The binder, an antibody Fv, covered two patches of an XRE family transcriptional regulator from Cyanophyceae. One ran along the early helices into the loop after them, and the other centred on a loop near the C-terminal end. All structures and binding effects here were model predictions, and experiments might show otherwise.

Target: MFLTATRMDMKELREKAGLSAEEAAFKLGVAHSTIRNWESGKTEPSLGVTKISELLRLYQCTFEQLEEAVRETRTKIH

Starting design: VH: QVQLVQSGAEVVKPGASVKVSCKASGYTFTDYNIHWVRQAPGQGLEWIGSIFPPLAYANYAQKFQGRATLTVDTSISTAYMELSRLRSDDTAVYYCTRSDLWQGRYMDVWGKGTTVTVSS VL: DIVMTQTPLSLSVTPGQPASISCKSSQSLSEDYTYTFLSWYLQKPGQSPQSLIYKVSNRASGVPDRFSGSGSGTDFTLKISRVEAEDVGVYYCGQFRNLPFTFGSGTKVEIK

Here is the predicted structure of the unmutated complex.
């Protein structure tokens, strides 16, 4: 399997939506450190269903794209 | 081959609304965001908002929040922009354009524009 | 909002000579982001805009190699190594780092 740079990680997913980490945290109602932890691979989003729906709307992505971004972030960290 | 075909010119009165359509062809509609950008006579480009077609999630510039509504009908690969409570300074050419979801955001294909004239 | 400032506002060029257009952003487009979302567009007379450059230095499909982009942070440049007649029009830079997405005021390029 050829690995390519075609998949977005969590940071890239936020960036494509045009959001700074600070703005994303504010609009989601989470701490700034929560965004940083997602993007470093320390944690993944572990939110209730309605908050996940807000995340998808804010990042303009599907759940599948969010899941891929979580996996890609972990791959790049390791 | 890739095209964005926009609806025809509109002349409307202040206070009215206009709805511009943008039909996409030659690509998978749900793989790209659609943006709306306007250009007033003799002026530069102004971003209005964007829509993510798979889930119809829209973002707007604050200036247009509450007046602009972006929608899609994915069954016919068409995006729409409705602008309400029109004023004379809304007279402009309105473009639809698409952006790549992966490489982040340049507007690689543009419609030819729809002239909207607001006059009393 | 990120303000994009272009200079010069207009440029009159002898065919075959180089041209250079500057775009400065009111805040860094590079810092703390994986990519620098700075693009260049050309609007030829009577036409809609067309893409030239994305992510600072990548040419869009079909764009001749006489067009090049460079820069980082707040300072970006579009260069045309040899201006041709079909290059006339208004050039815009655009940033897609932060909402709302914004464009420069434009640089009109014409042949003298």
């Amino acid at each position: 399997m050829f690995l390519t740079a075609t998949r977005m990680d969590m940071k890239e997913l936020r960036e494509k939506a045009g959001l700074s980490a600070e703005e994303a945290a504010f609009k989601l109602g989470v701490a700034h450190s929560t965004i940083r932890n997602w993007e470093s691979g320390k944690t993944e989003p572990s939110l209730g269903v309605t908050k996940i729906s807000e995340l998808l709307r804010l990042y303009q992505c599907t759940f599948e794209q969010l899941e891929e971004a979580v996996r890609e972030t972990r791959t790049k960290i390791h | 081959q890739v095209q964005l075909v926009q609806s025809g010119a509109e002349v409307v009165k202040p206070g009215a609304s206009v709805k511009v359509s943008c039909k996409a062809s030659g690509y998978t509609f749900t793989d790209y965001n659609i943006h709306w950008v306007r250009q007033a006579p003799g002026q530069g480009l102004e971003w209005i908002g964007s829509i993510f077609p798979p889930l119809a999630y829209a973002n707007y510039a604050q200036k247009f929040q509450g007046r602009a509504t972006l929608t899609v009908d994915t069954s016919i690969s068409t995006a729409y922009m409705e602008l309400s409570r029109l004023r004379s300074d809304d007279t402009a050419v309105y473009y639809c354009t698409r952006s790549d979801l992966w490489q982040g955001r340049y507007m690689d294909v543009w419609g030819k524009g729809t002239t909207v004239t607001v006059s009393s | 909002d990120i303000v994009m400032t272009q200079t010069p506002l207009s440029l009159s060029v002898t065919p075959g000579q180089p041209a250079s257009i500057s775009c400065k952003s009111s805040q860094s487009l590079s810092e703390d982001y994986t990519y620098t979302f700075l693009s260049w567009y050309l609007q030829k007379p009577g036409q809609s805009p067309q893409s030239l450059i994305y992510k600072v230095s990548n040419r869009a499909s079909g764009v001749p190699d006489r067009f090049s982009g460079s820069g980082s942070g707040t300072d970006f440049t579009l260069k045309i190594s040899r201006v041709e007649a079909e290059d006339v029009g208004v050039y815009y830079c655009g940033q897609f780092r932060n909402l709302p997405f914004t464009f420069g005021s434009g640089t009109k390029v014409e042949i003298k």

Numbering is sequential along each chain. Binder residues are marked VH or VL, and unmarked ones belong to the target. The parent means the best design so far.

The first variant was VH F52W+Y57W, in CDR-H2. VH F52 had rested on Q60, C61 and T62, while VH Y57 lay against L56, R57 and Q60 and hydrogen-bonded to Q60 through its backbone. The variant ranked worse. Its pose was uncertain; two indoles may have crowded the loop, but neither could be blamed alone.

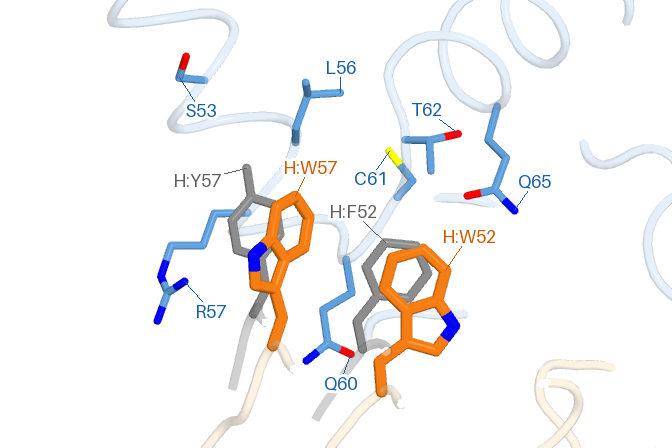
VH F52W+Y57W near target L56, R57 and Q60 to T62, with old side chains gray, new ones orange and target residues blue. Throughout, dashed lines are the polar contacts of just the one model drawn; the text follows the consensus of the predictions, so the two can differ.

VH I51H replaced a residue that only grazed Q60. It was a poorer predicted binder, with no reliable placement. So little contact explained little, though the isoleucine may have supported CDR-H2 from within.

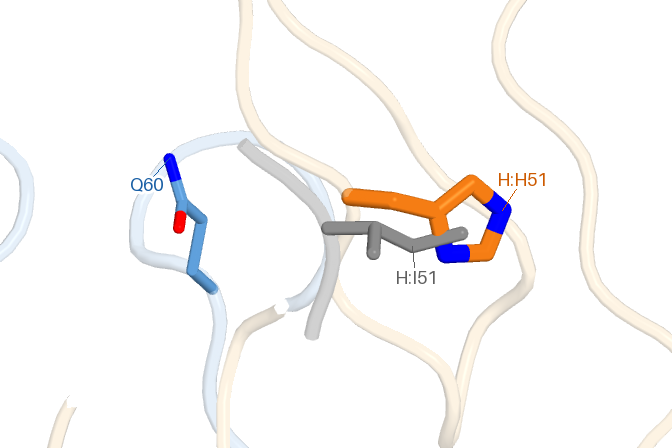
VH I51H near target Q60.

VL D32R reversed a charge in CDR-L1, where the aspartate's backbone had hydrogen-bonded to K11. This ranked worse and could not be placed with confidence. An acid plausibly suited the neighbouring lysine better than another positive charge did.

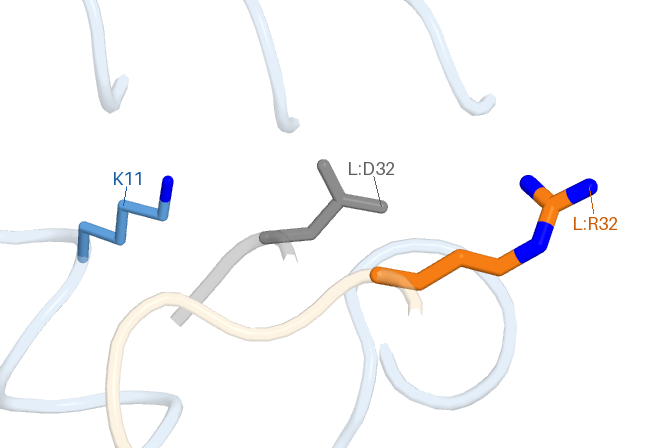
VL D32R near target K11.

VH N59H changed an asparagine that hydrogen-bonded to Q60. It was a better predicted binder and became the parent. The histidine leaned on Q60 and bonded to the L58 backbone, while VH N33 and VH S50 gained bonds to Q60 and VH W102 lost touch with R7. A polar ring probably helped by offering both a flat face and a hydrogen bond.

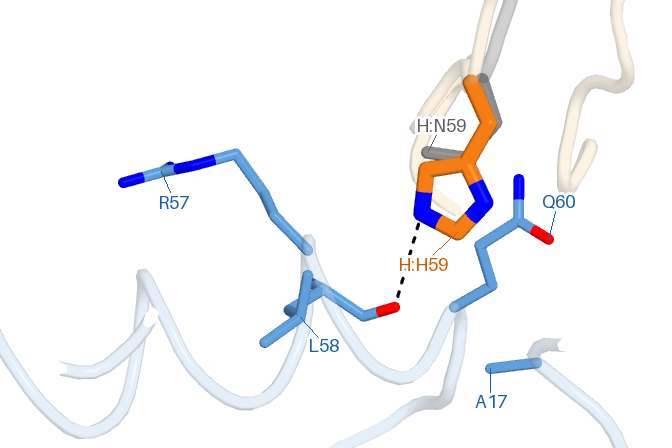
VH N59H with target A17, R57, L58 and Q60.

VH W102Q removed the CDR-H3 indole that lay against A5 and M8. The variant ranked far worse, and its pose was unresolved. Glutamine presumably could not replace that broad nonpolar cover.

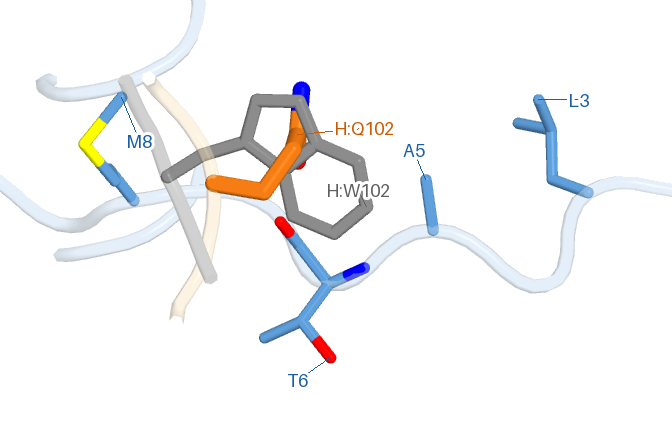
VH W102Q with target L3, A5, T6 and M8.

VH I51P+L55F altered the isoleucine at the edge of Q60 and a leucine resting on T62. The result was a far poorer predicted binder without a dependable pose. Proline may have distorted the strand or the ring may have fitted badly; the effects were not separated.

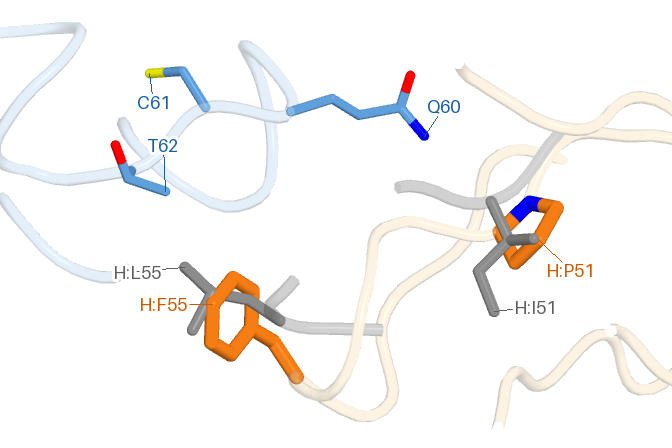
VH I51P+L55F laid onto the parent's pose, near target Q60, C61 and T62.

VL R97I, in CDR-L3, replaced an arginine in marginal contact with E15, G18 and L19. It ranked far worse, and no trustworthy pose emerged. Those faint contacts did not explain the drop, although the charge may have complemented E15.

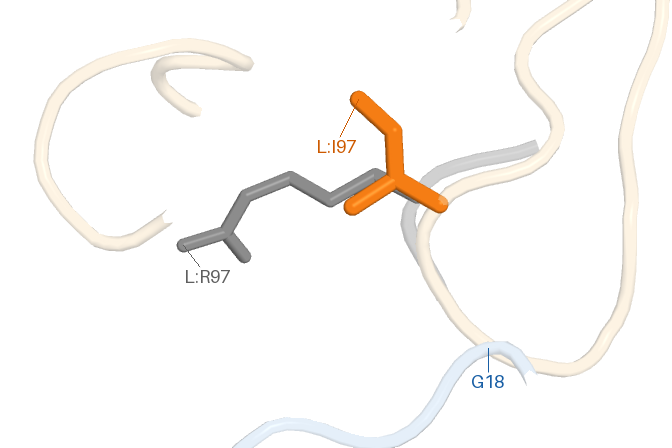
VL R97I laid onto the parent's pose, near target G18.

VH Y57F took the hydroxyl off the ring lying against L56, R57 and Q60. This was a far better predicted binder and was carried forward. Local contacts held, including the backbone bond to Q60, but CDR-H3 shifted: VH L101 met K16, VH W102 regained R7, and VH Y106 bonded to the K16 backbone as VH R105 left that residue. The gain may have reflected this rearrangement, since the ring's own contacts did not explain it.

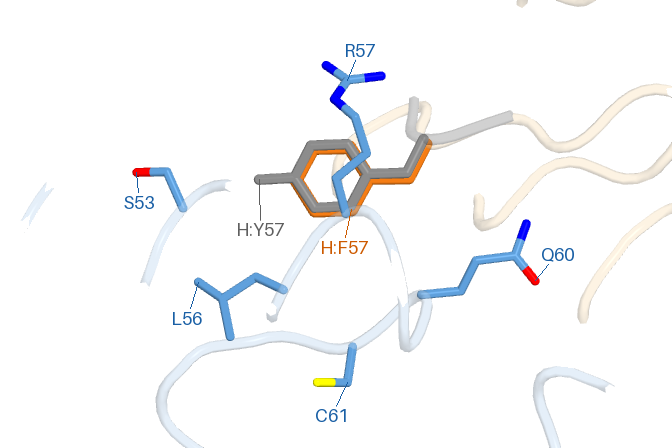
VH Y57F with target S53, L56, R57, Q60 and C61.

Next came VH S50N+VL F37Y. The serine had hydrogen-bonded to Q60, and the phenylalanine only brushed E15. The pair ranked better, and both swaps entered the parent. VH N50 kept the Q60 bond, and VL Y37 lay against E15 and hydrogen-bonded to it. VH H59 also settled against L58, while VH L101 drew back from K16. A hydroxyl donating to the carboxylate was a plausible benefit, but neither swap was tested alone.

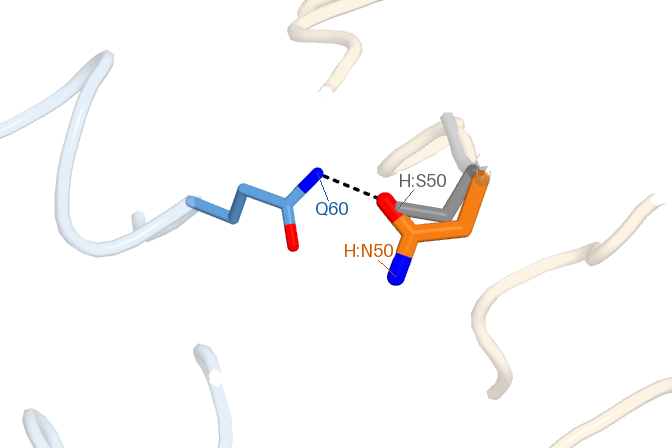
VH S50N beside target Q60.

VH F52L+VL Y33F changed the ring covering Q60, C61 and T62, and a tyrosine that lay on E15 and bonded to the L19 and S20 backbone. It was a far poorer predicted binder. The leucine reached only Q60, and the phenylalanine kept its neighbours without the bonds. VH N33, VH H59 and VH Y106 also lost contacts, despite new bonds from VH R105 to the E15 backbone and VL N98 to E23. Lost coverage, the missing hydroxyl or both could have been responsible.

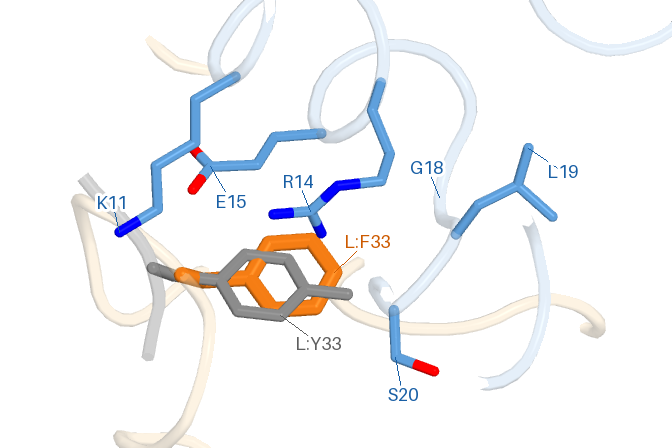
VL Y33F with target K11, R14, E15, G18, L19 and S20.

VL L99N put an amide where leucine had rested on G18, the two joined by a backbone hydrogen bond. The variant ranked worse. It kept both contacts and bonded to the A17 backbone, while VH H59 bonded to the R57 backbone and VH R105 returned to K16. However, VH N33 lost its bond to Q60 and VH Y106 its bond to K16. A nonpolar cover perhaps suited the glycine better.

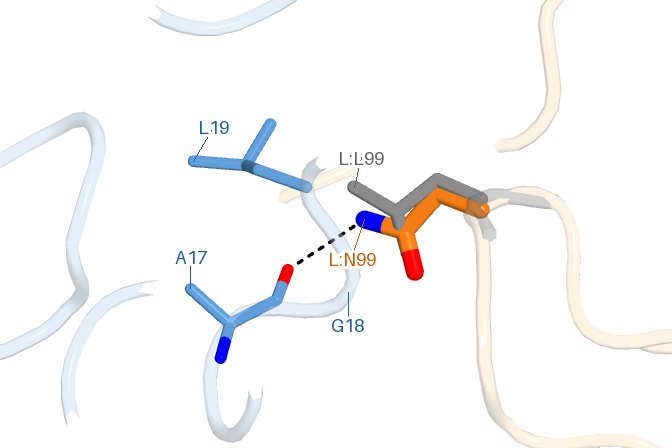
VL L99N with target A17, G18 and L19.

VH F57Y restored the hydroxyl to the ring against L56, R57 and Q60. It ranked about level with the parent, which was kept. The contacts were unchanged, suggesting that the earlier gain depended on context and not on a dislike of the hydroxyl.

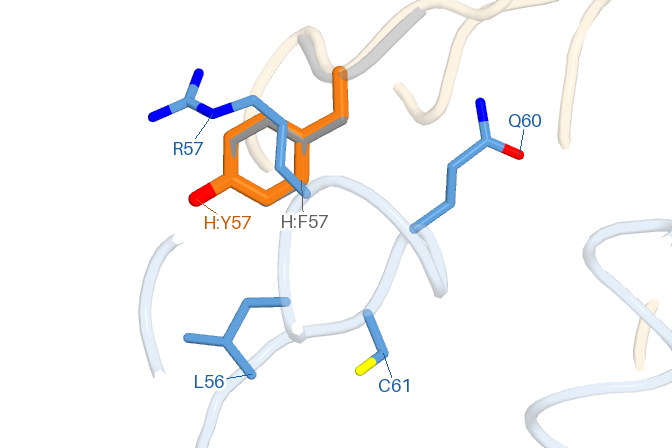
VH F57Y with target L56, R57, Q60 and C61.

VH L101Y enlarged a CDR-H3 residue that skimmed M8 and K16. Predicted binding was essentially unchanged, and leucine stayed. The ring leaned on K16, probably too peripheral a contact to matter.

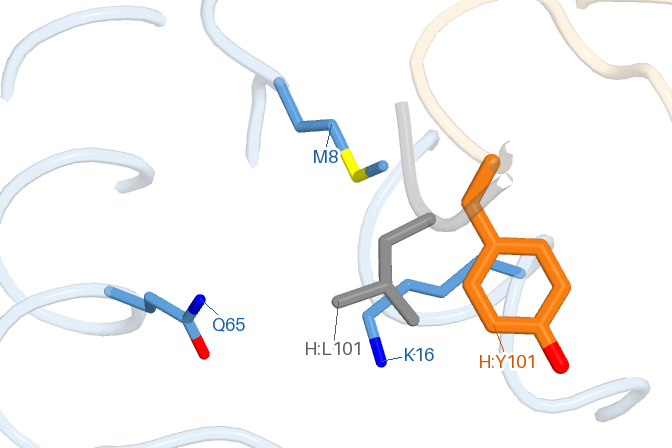
VH L101Y with target M8, K16 and Q65.

VH F52Y added a hydroxyl to the ring over Q60, C61 and T62. This was a poorer predicted binder. It retained all three contacts and gained a hydrogen bond to Q65, which may not have repaid the cost of stripping water from the hydroxyl.

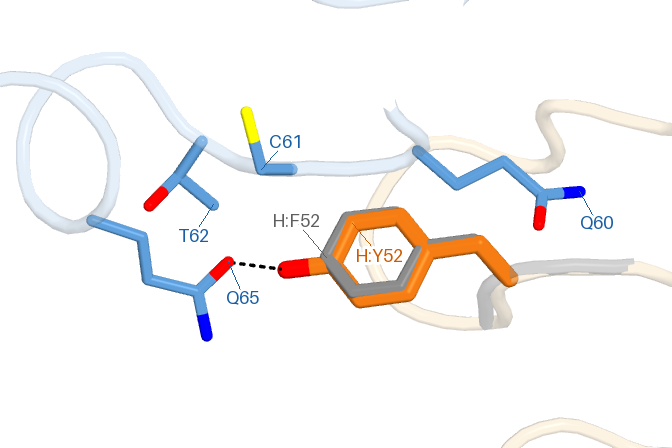
VH F52Y with target Q60, C61, T62 and Q65.

VH L55P+VL D32A replaced the leucine on T62 and the aspartate whose backbone bonded to K11. The variant ranked far worse, and its placement was doubtful. Proline could have bent CDR-H2, and alanine, like arginine before it, removed the acid near K11; either might have mattered.

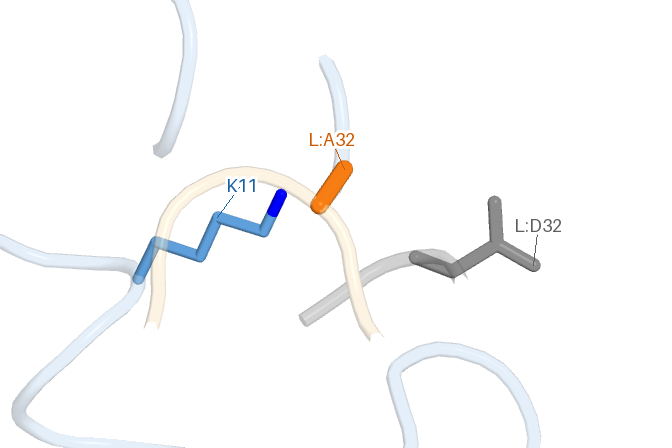
VL D32A laid onto the parent's pose, near target K11.

VH F57G+A58L removed the ring against L56, R57 and Q60 and enlarged an alanine just within reach of Q60. It ranked about the same, so the parent stood. Glycine kept only the backbone bond to Q60, and the new leucine grazed R57 and Q60. VH L55 moved from T62 to L56, and VH L101 met K16. These shifts may have compensated for the missing ring.

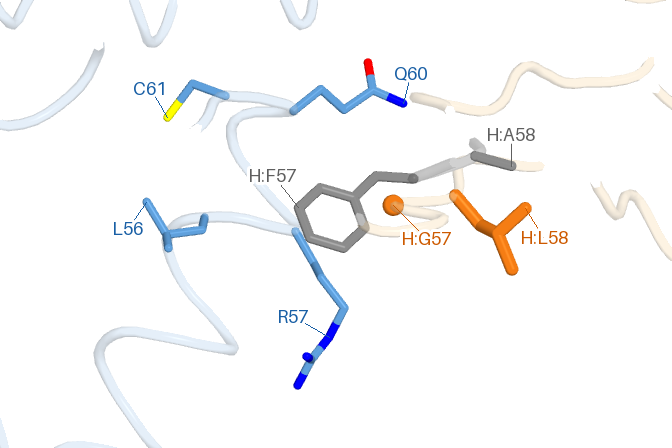
VH F57G+A58L with target L56, R57, Q60 and C61.

The best design carried VH S50N+Y57F+N59H and VL F37Y. It was a far better predicted binder than the start, with a confidently modelled interface.

Final design: VH: QVQLVQSGAEVVKPGASVKVSCKASGYTFTDYNIHWVRQAPGQGLEWIGNIFPPLAFAHYAQKFQGRATLTVDTSISTAYMELSRLRSDDTAVYYCTRSDLWQGRYMDVWGKGTTVTVSS VL: DIVMTQTPLSLSVTPGQPASISCKSSQSLSEDYTYTYLSWYLQKPGQSPQSLIYKVSNRASGVPDRFSGSGSGTDFTLKISRVEAEDVGVYYCGQFRNLPFTFGSGTKVEIK

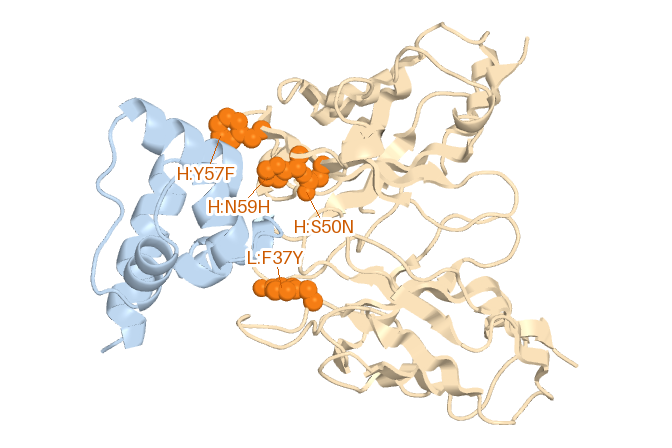
The final complex, target pale blue and binder pale orange, with side chains that differ from the start as orange spheres.

At the later loop, the predictions favored polar partners around Q60: asparagines at VH 33 and 50, histidine at VH 59, and the backbone of VH 57, whose side chain was more flexible in identity. They also favored a plain phenyl ring at VH 52, with leucine at VH 55 beside T62. On the early patch, the preferred design held tryptophan at VH 102 over A5 and T6, VH Y106 at the K16 backbone, and VL L99 and VL F101 over G18. Hydroxyls at VL 33, 34, 35 and 37 faced E12, E15 and the L19 and S20 backbone.

The predictions argued against losing that tryptophan, reversing the charge at VL 32, or replacing VH I51 or VL R97 merely because they made little contact. Both variants with a new CDR-H2 proline fared badly, though each carried another swap. Extra hydrogen bonds from VH 52 or VL 99 came with poorer predicted binding, so those sites were best left nonpolar.